# Antibody substitutions against a Neisseria GntR family regulator

A helical surface crowded with glutamates, yet broken by basic residues and exposed hydrophobic side chains, is a demanding site to bind. Charged groups shed water on burial, and that cost must be repaid by suitable partners. Here the surface belongs to a GntR family transcriptional regulator from Neisseria, possibly a single domain of it, and the binder is an antibody Fv. All structures and binding effects are computed; no design has been made or tested.

Target sequence: MKEFPDLEKRLIMLEVAVQDLEDRSLADSFVLSWLLQRITRQEPTSIEQVRSFLQAQAKTFEPDSVQREHLESLLELVESAQELA

Starting design: VH: EVQLQESGPSLVKPSQTLSLTCSVTGDFSGRRRWSWIRKFPGNKLEYMGYIALGDITVYHPSLKSRISITRDTSKNQYYLQLNSVTTEDTATYYCARGQMEYWGQGTSVTVSS VL: DIVLTQSPATLSVTPGDSVSLSCRASQSVGDYLHWYQQKSHESPRLLIKYADDLESGIPSRFSGSGSGTDFTLSINSVETEDFGMYFCQQSEDASRTFGGGTKLEIK

Predicted starting complex, target first:
């Protein structure tokens, strides 16, 4: 029989793991933003190719899928980097 | 999913600062764009600006001198400050996420003496 | 600023009709053109992003087309819930300008 203390401990551990993954993902996004800004300044045609690629890839996934949601967030990252460069 | 709700004063005097809050329920991702939009009397929409990754902001060029968008991730909130308002700033103000696929319900602000 | 001109200003139709709404940009915006619907006393709703990408949850009777300066929103067989305002918006530059809108009303 599982007790409430065991379930609470597992929930806390999962929350820590999720936070760690979110922190890693955010760190990766900072690196991506830096690279995208550099590409925008040096190779403007290439940045449009990156944008078109992300848009096309997102369309291959179901509208409500986690993969499509994430690819659309990366598209927003590309667009923000273009505006900052 | 994500829900947004605007809050703040409904009446502001000319020359004062308009301050609004957008409270976000659900995923408040730092990677997404978090926007402010306003609708003037006569059905004219104006995109005001956004805050995104690293608290980087992008503003409409005509508002740059008097707009500020900030956020507090510990409260799941982001904010609009619009300085030196005039009666021409009377509008309904909306917060929105991303390519504006999620919108708040809007808050009406009147700038009047 | 990039100016978006929507035409017609008002479009009166009977439910079941098929209609097209025009948005013309003063300079090329590529495919950075998006469409929104706003009904009375509601917030705007995203319909189409990047000229032709139908947003999740939007009925398939809505479609978008165009690139560069000329864009069209099409509604195949208008339904009674479709009446309201329609706005295009560009995101090519930071002003992210909206068009003046087209009112779709019952004839």
């Amino acid at each position: 029989m599982k007790e409430f203390p065991d379930l609470e401990k597992r929930l806390i551990m999962l929350e820590v793991a999720v936070q760690d993954l979110e922190d890693r993902s955010l760190a990766d996004s900072f690196v991506l933003s830096w690279l995208l800004q550099r590409i925008t300044r040096q190779e403007p045609t290439s940045i449009e190719q990156v944008r078109s690629f992300l848009q096309a890839q997102a369309k291959t996934f179901e509208p409500d899928s986690v993969q499509r949601e994430h690819l659309e967030s990366l598209l927003e990252l590309v667009e923000s980097a273009q505006e900052l460069a | 999913e994500v829900q947004l709700q605007e809050s703040g004063p409904s009446l502001v005097k000319p020359s004062q600062t308009l301050s609004l809050t957008c409270s976000v329920t659900g995923d408040f991702s730092g990677r997404r764009r978090w926007s402010w939009i306003r609708k003037f009397p006569g059905n004219k929409l104006e995109y005001m600006g956004y805050i995104a990754l690293g608290d980087i902001t992008v503003y409409h060029p005509s508002l740059k001198s008097r707009i500020s968008i900030t956020r507090d991730t510990s409260k799941n909130q982001y904010y609009l400050q619009l300085n030196s308002v005039t009666t021409e700033d009377t509008a309904t103000y909306y917060c929105a996420r991303g390519q504006m696929e999620y919108w708040g319900q809007g808050t009406s602000v009147t700038v009047s003496s | 600023d990039i100016v978006l001109t929507q035409s017609p200003a008002t479009l009166s139709v009977t439910p079941g009709d098929s209609v097209s709404l025009s948005c013309r940009a003063s300079q090329s915006v590529g495919d950075y053109l998006h469409w929104y619907q706003q009904k009375s006393h509601e917030s705007p709703r995203l319909l189409i992003k990047y000229a032709d990408d139908l947003e999740s949850g939007i009925p398939s009777r809505f479609s978008g087309s165009g690139s560069g300066t000329d864009f069209t929103l099409s509604i195949n067989s208008v339904e009674t819930e479709d009446f309201g305002m329609y706005f295009c918006q560009q995101s090519e530059d930071a002003s992210r300008t909206f068009g003046g809108g087209t009112k779709l009303e019952i004839k």

Numbering is sequential along each chain. Each round is compared with the working design, the best so far, which is initially the starting design.

## Round 1: heavy L53→D / heavy Q99→I

Heavy L53, in CDR-H2, rests against target L26, S29, F30 and L77, while heavy Q99, in CDR-H3, grazes target E76. The probable effect of the pair is a large impairment, and neither is kept. The variant cannot be placed reliably. A carboxylate in a mostly hydrophobic patch is a plausible cause, although the substitutions are not tested separately.

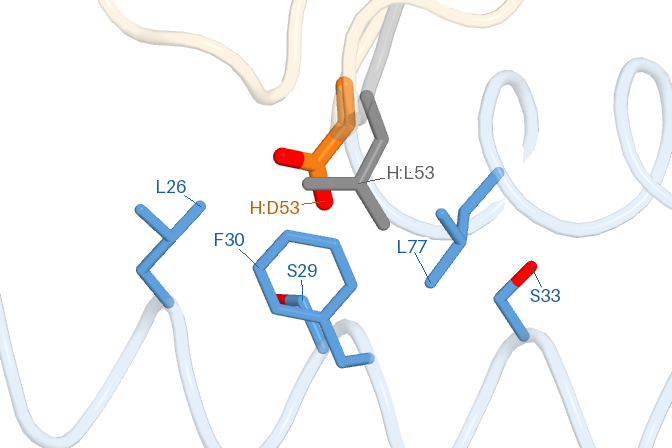
Heavy L53→D, overlaid on the earlier pose near target L26, F30 and L77, with the old side chain gray, the new one orange and target residues blue. Here and below, any dashes link polar atoms that lie close in one sampled model; only those that persist from model to model count as bonds in the text.

## Round 2: heavy R33→I / heavy R97→K

Heavy R33, in CDR-H1, forms a salt bridge with target E79 and meets target E76 through packing and a backbone hydrogen bond. Heavy R97, in CDR-H3, pairs with target E69. Modelled against the target, the variant shows a large loss in affinity and is set aside. Its binding geometry is uncertain. Isoleucine removes a charge and lysine has a different reach from arginine, so either could contribute.

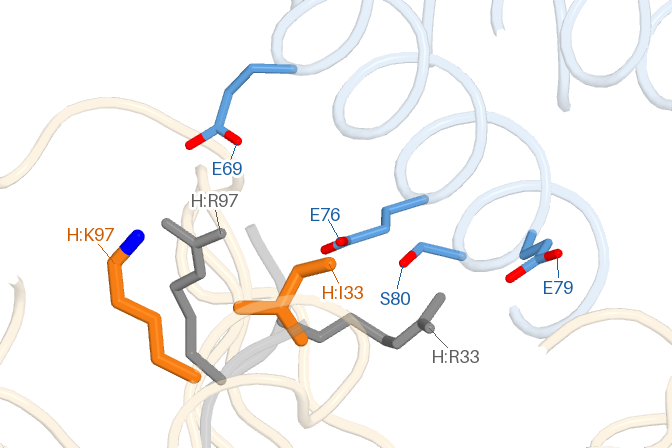
Heavy R33→I / heavy R97→K, overlaid on the earlier pose near target E69, E76 and E79.

## Round 3: heavy R97→G / light D52→I

Heavy R97 bridges to target E69, and light D52, in CDR-L2, to target K59. The binder is predicted to end up binding far worse, so both original residues stay. No dependable pose emerges. Each substitution removes a complementary charge, but their shares of the loss are unknown.

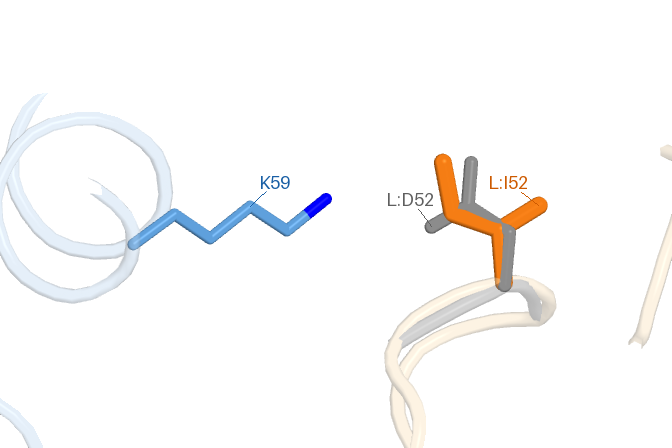
Light D52→I, overlaid on the earlier pose beside target K59.

## Round 4: heavy R97→E

The arginine opposite target E69 is now changed alone. Following this substitution, the modelled complex is much less stable, and the variant is dropped. Its contacts cannot be assigned with confidence, but reversing the charge presumably turns attraction to E69 into repulsion.

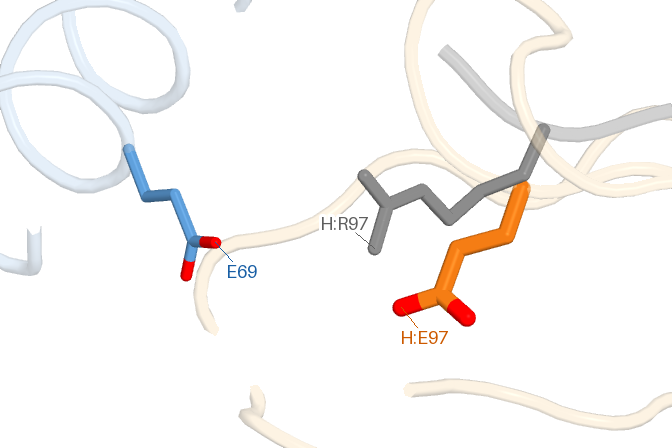
Heavy R97→E with target E69.

## Round 5: heavy R32→Q / light K49→Y

Heavy R32, in CDR-H1, pairs with target E69 and E76, hydrogen-bonds to the E69 backbone and lies against target S73. Light K49, a framework residue, pairs with target E72. Together the substitutions greatly weaken predicted affinity and are not retained. The pose is unresolved. Both replacements can form hydrogen bonds, but neither offers the positive charge that likely suits this row of glutamates.

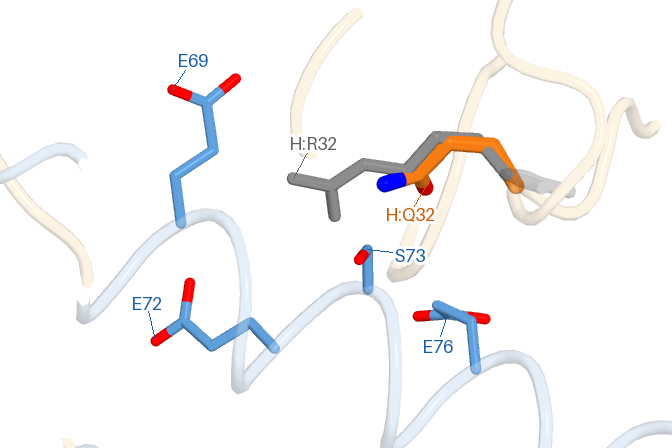
Heavy R32→Q with target E69, E72, S73 and E76.

## Round 6: heavy R31→S

Heavy R31, in CDR-H1, hydrogen-bonds to target S25 and S29 and leans on target S73. With serine, the binder is expected to hold the target far less firmly, and arginine stays. No trustworthy arrangement is found. Because R31 has no salt bridge here, the loss may reflect reach: serine is probably too short to span these contacts.

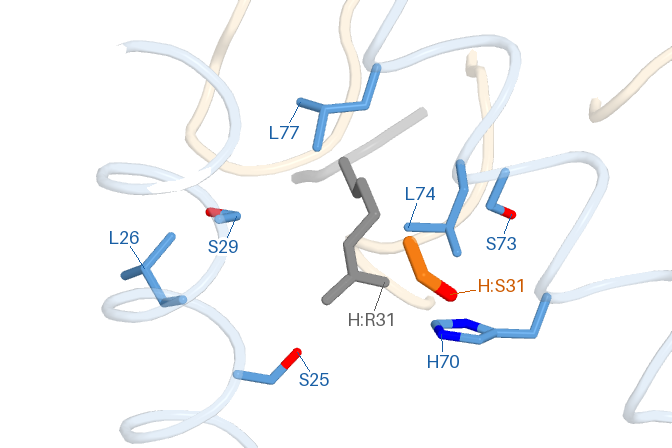
Heavy R31→S with target S25, S29 and S73.

## Round 7: heavy R31→M / heavy R32→Y

Heavy R31 contacts the target serines, while heavy R32 engages target E69, S73 and E76. The probable result is an impairment, and the working design is unchanged.

Heavy M31 nestles against target S29, H70, S73, L74 and L77, and heavy Y32 against target S73 and E76. Heavy R33, heavy Q99 and light R96 gain contacts, while light D52 loses its bridge to target K59. The added packing apparently fails to repay the lost hydrogen bonds and salt bridges.

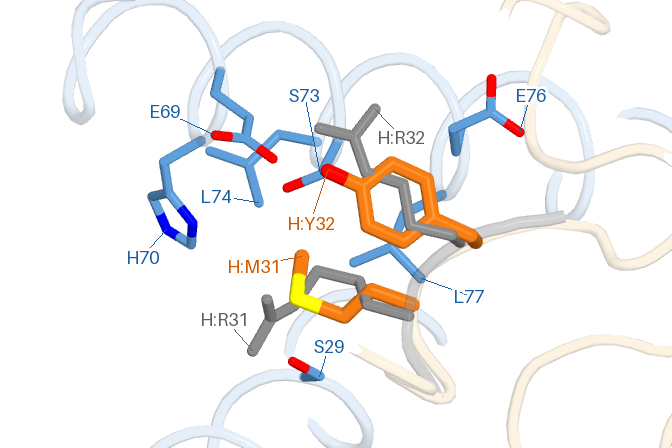
Heavy R31→M / heavy R32→Y with target S29, E69, S73, E76 and L77.

## Round 8: heavy R97→Y

Tyrosine replaces the arginine that pairs with target E69. The variant shows a computed loss in affinity and is not adopted. Its placement is again uncertain. The drop is smaller than with glutamate, consistent with a neutral side chain forfeiting attraction without adding repulsion.

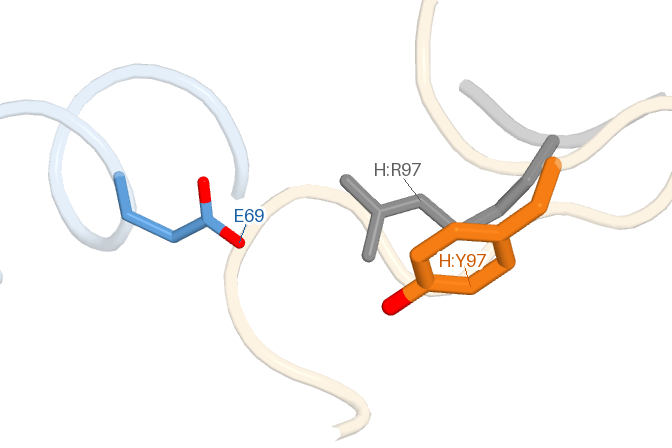
Heavy R97→Y, overlaid on the earlier pose beside target E69.

## Round 9: heavy R32→L

Heavy R32, which bridges target E69 and E76, is changed alone. The binder ends up binding far worse in the prediction, so arginine is retained. The model gives no clear pose. Leucine offers these carboxylates neither charge nor hydrogen bonds, a shortcoming that probably outweighs any packing it supplies.

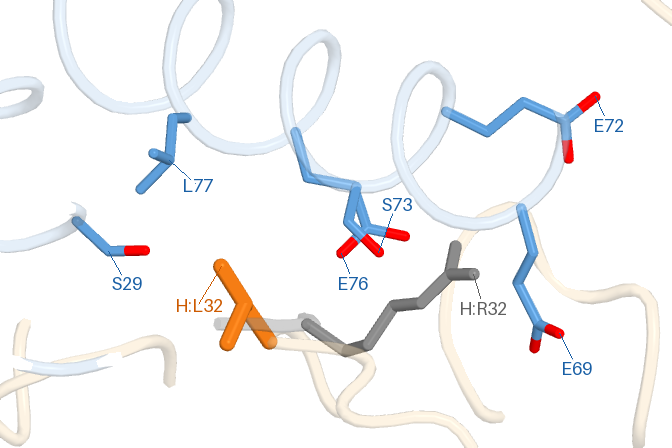
Heavy R32→L with target E69, S73 and E76.

## Round 10: heavy G30→P

Heavy G30 precedes the CDR-H1 arginines and makes no lasting target contact. Following the substitution, the complex is predicted to be more stable, and this variant becomes the working design.

Heavy P30 settles against target L26, although heavy R32 loses its hydrogen bond to the target E69 backbone. The ring adds hydrophobic contact and may also stiffen the loop, lowering the cost of ordering it on binding.

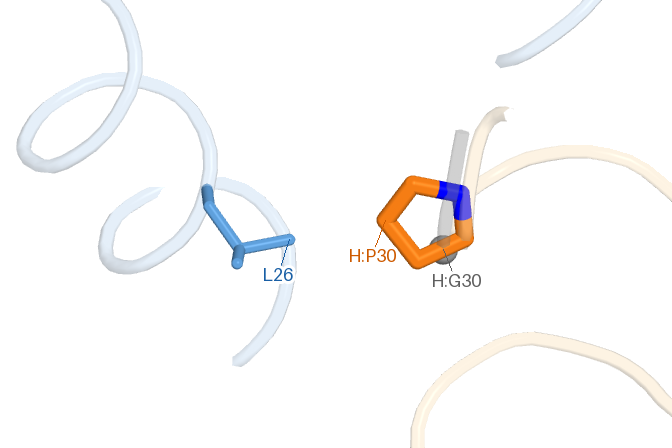
Heavy G30→P with target L26.

## Round 11: heavy G98→D

Heavy G98, in CDR-H3, only brushes target E76. Aspartate here sharply weakens predicted affinity and is discarded. The variant has no well-defined pose. A carboxylate near E76 is likely repelled, and any side chain may crowd a space that glycine leaves open.

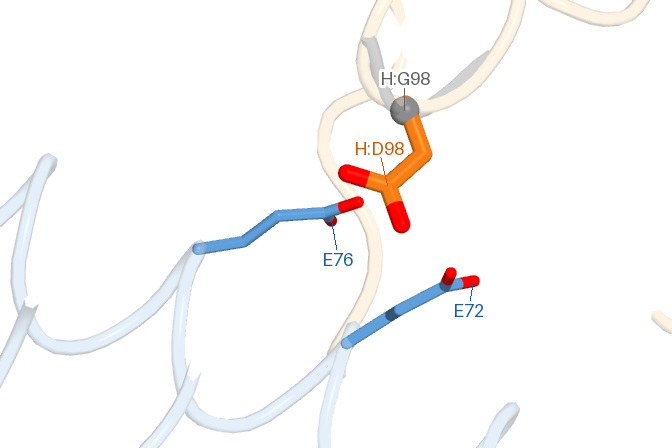
Heavy G98→D, overlaid on the earlier pose near target E72 and E76.

## Round 12: light D53→S

Light D53, in CDR-L2, lies against target K59 and forms a salt bridge with target R68. With serine, the modelled binder holds the target less firmly, so aspartate stays. The binder adopts a different pose, in which light S53 touches target P63. The bridge to R68 may help fix the antibody's orientation.

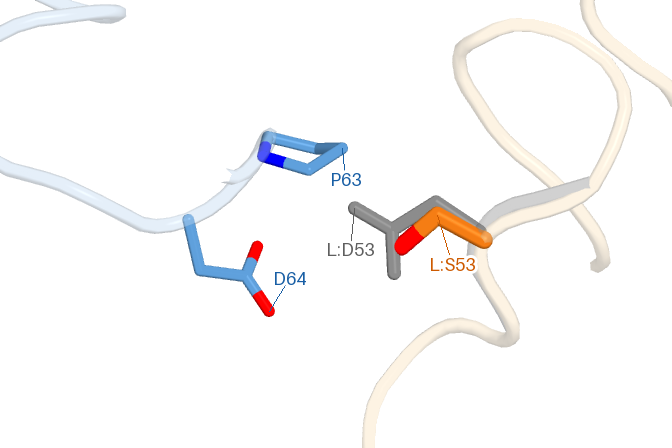
Light D53→S near target P63 and D64, with the old binder overlaid on the new pose.

## Round 13: heavy R32→Y / heavy R33→F

Heavy R32 pairs with target E69 and E76, and heavy R33 with target E79. The probable outcome is a large impairment, and neither substitution is carried forward.

Heavy Y32 touches only target S73. Heavy F33 keeps the backbone hydrogen bond to target E76 and lies against E76 and E79. Heavy Y50 also loses its hydrogen bonds to target S80 and E83. Aromatic rings can cover these glutamates but cannot balance their charge, which likely explains the loss.

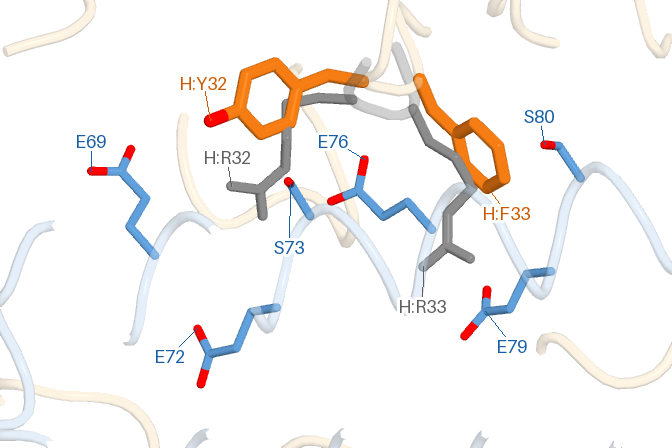
Heavy R32→Y / heavy R33→F with target E69, S73, E76 and E79.

## Round 14: heavy I56→G

Heavy I56, in CDR-H2, rests on target L84. The variant shows a predicted gain in affinity and becomes the working design, with heavy P30 retained.

Heavy G56 scarcely reaches L84, but heavy V58 now packs there. Heavy Y50 trades its hydrogen bond to target S80 for packing, heavy R32 regains its bond to the target E69 backbone, and heavy R33 loses packing against target E76. Removing bulk may let the loop seat more comfortably, though this mixed exchange does not establish a cause.

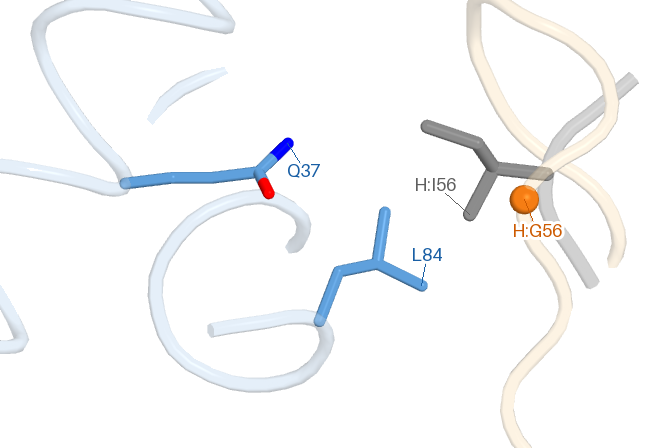
Heavy I56→G with target Q37 and L84.

## Round 15: heavy S29→D / light Y32→R

Heavy S29 has no persistent target contact. Light Y32, in CDR-L1, packs against and hydrogen-bonds to target E48 and R51. The binder is predicted to end up binding better, and both substitutions enter the working design.

Light R32 forms a salt bridge with target E48 and a hydrogen bond to target Q82, while lying against target R51 despite their like charges. Heavy R33 recovers its packing on target E76. The new bridge is a plausible source of the gain, but heavy D29, though still without steady contact, could act indirectly.

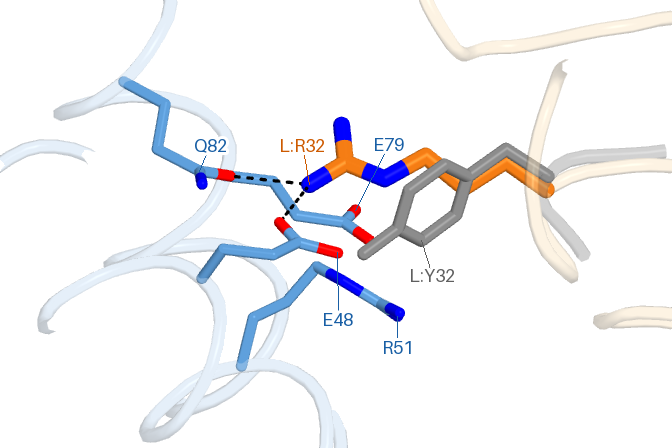
Light Y32→R with target E48, R51 and Q82.

## Round 16: heavy G98→V / light D31→E

Heavy G98 skims target E76, and light D31, in CDR-L1, pairs with target R51. Following these substitutions, the computed complex is less stable, and both are dropped.

Light E31 keeps the charge but loses steady contact. Heavy V98 still only grazes E76, whose salt bridge passes from heavy R32 to heavy R33. Either the longer acid or crowding by valine could be responsible.

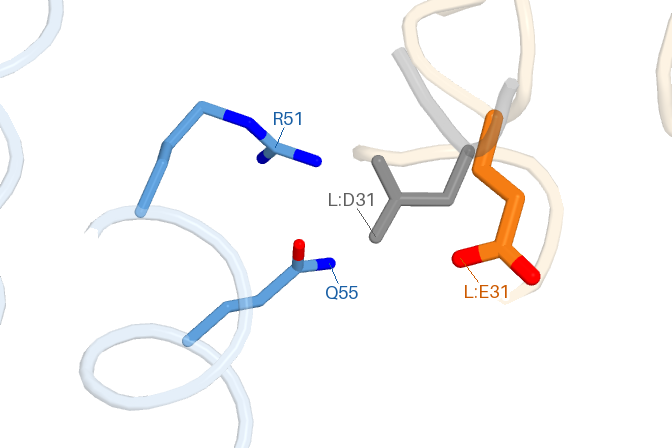
Light D31→E with target R51 and Q55.

## Round 17: light K49→L / light Y50→H

Light K49 pairs with target E72 and sits near the like-charged target R68. Light Y50, in CDR-L2, covers target Q55, L75 and E79 and hydrogen-bonds to E79. The pair greatly weakens predicted affinity and is not kept. The binding mode is undetermined. Leucine cannot pair with E72, and the smaller histidine may cover less of the helices; their effects cannot be separated.

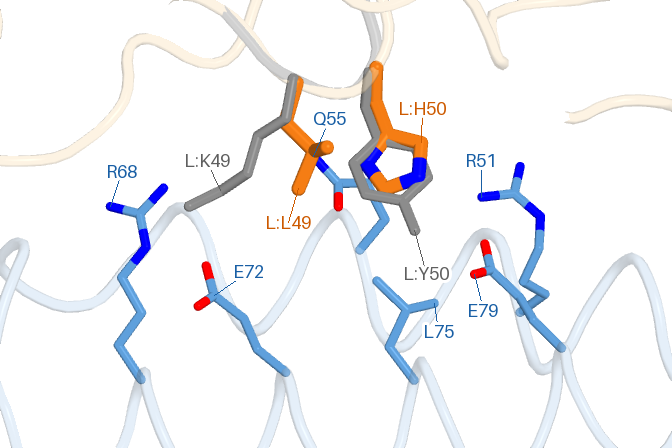
Light K49→L / light Y50→H, overlaid on the earlier pose near target Q55, E72, L75 and E79.

## Round 18: light D53→E

Light D53 touches target K59 and bridges to target R68, close to the like-charged target E72. With glutamate, the binder is expected to hold the target about as firmly, and the working design keeps aspartate.

Light E53 reproduces these contacts. Light D52 loses its bridge to K59, while light K49 no longer sits close to R68. Taken with the serine variant, this suggests that charge matters more than length at this position.

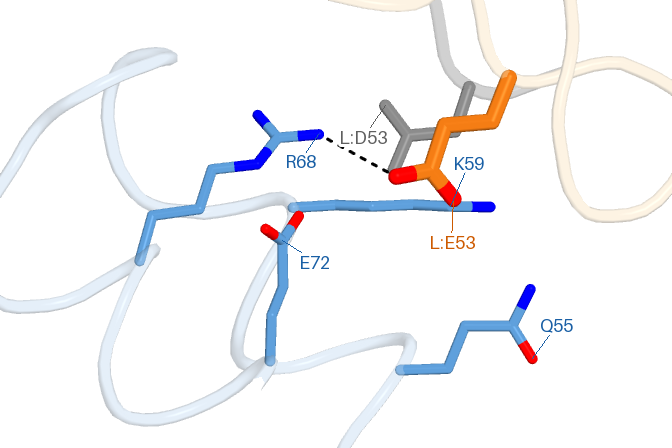
Light D53→E with target K59, R68 and E72.

## The final design and what the target favors

The best design overall is that of round 15, carrying heavy S29→D / heavy G30→P / heavy I56→G / light Y32→R. It is predicted to bind far better than the starting design, with moderate confidence in the modelled interface.

Final design: VH: EVQLQESGPSLVKPSQTLSLTCSVTGDFDPRRRWSWIRKFPGNKLEYMGYIALGDGTVYHPSLKSRISITRDTSKNQYYLQLNSVTTEDTATYYCARGQMEYWGQGTSVTVSS VL: DIVLTQSPATLSVTPGDSVSLSCRASQSVGDRLHWYQQKSHESPRLLIKYADDLESGIPSRFSGSGSGTDFTLSINSVETEDFGMYFCQQSEDASRTFGGGTKLEIK

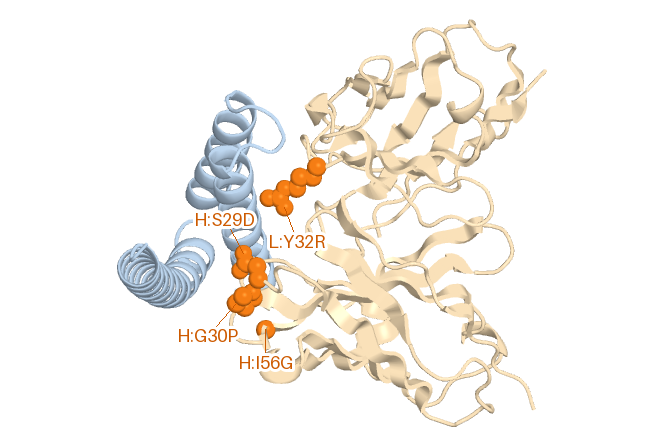
The whole final complex, with the target pale blue, the binder pale orange and side chains that differ from the start as orange spheres.

The predictions favor positive side chains along the target's acidic face: heavy R32 and R33 at target E76 and E79, and light K49, R32 and R96 at target E72, E48 and E83, respectively. Heavy R31 supplies long-reaching hydrogen bonds to target S25 and S29. Arginine is also preferred at heavy 97, although its initial bridge to target E69 is not among the final contacts. Support is most direct for heavy 31, 32 and 97, each of which is substituted alone.

The target's basic residues appear to suit acids, with light D31 at target R51, light D52 at target K59, and either aspartate or glutamate at light 53 facing target R68. Heavy P30 and L53 provide nonpolar cover for the patch around target L26, F30 and L77, heavy V58 meets target L84, and heavy Y50 and light Y50 combine packing with hydrogen bonds to target E83 and E79, respectively. Glycine is favored at heavy 56 and 98.

The predictions argue against acids at heavy 97 or 98, against shortening heavy R31 to serine, and against exchanging the charged partners of the target's glutamates for hydrophobic or aromatic bulk, even where that bulk adds packing.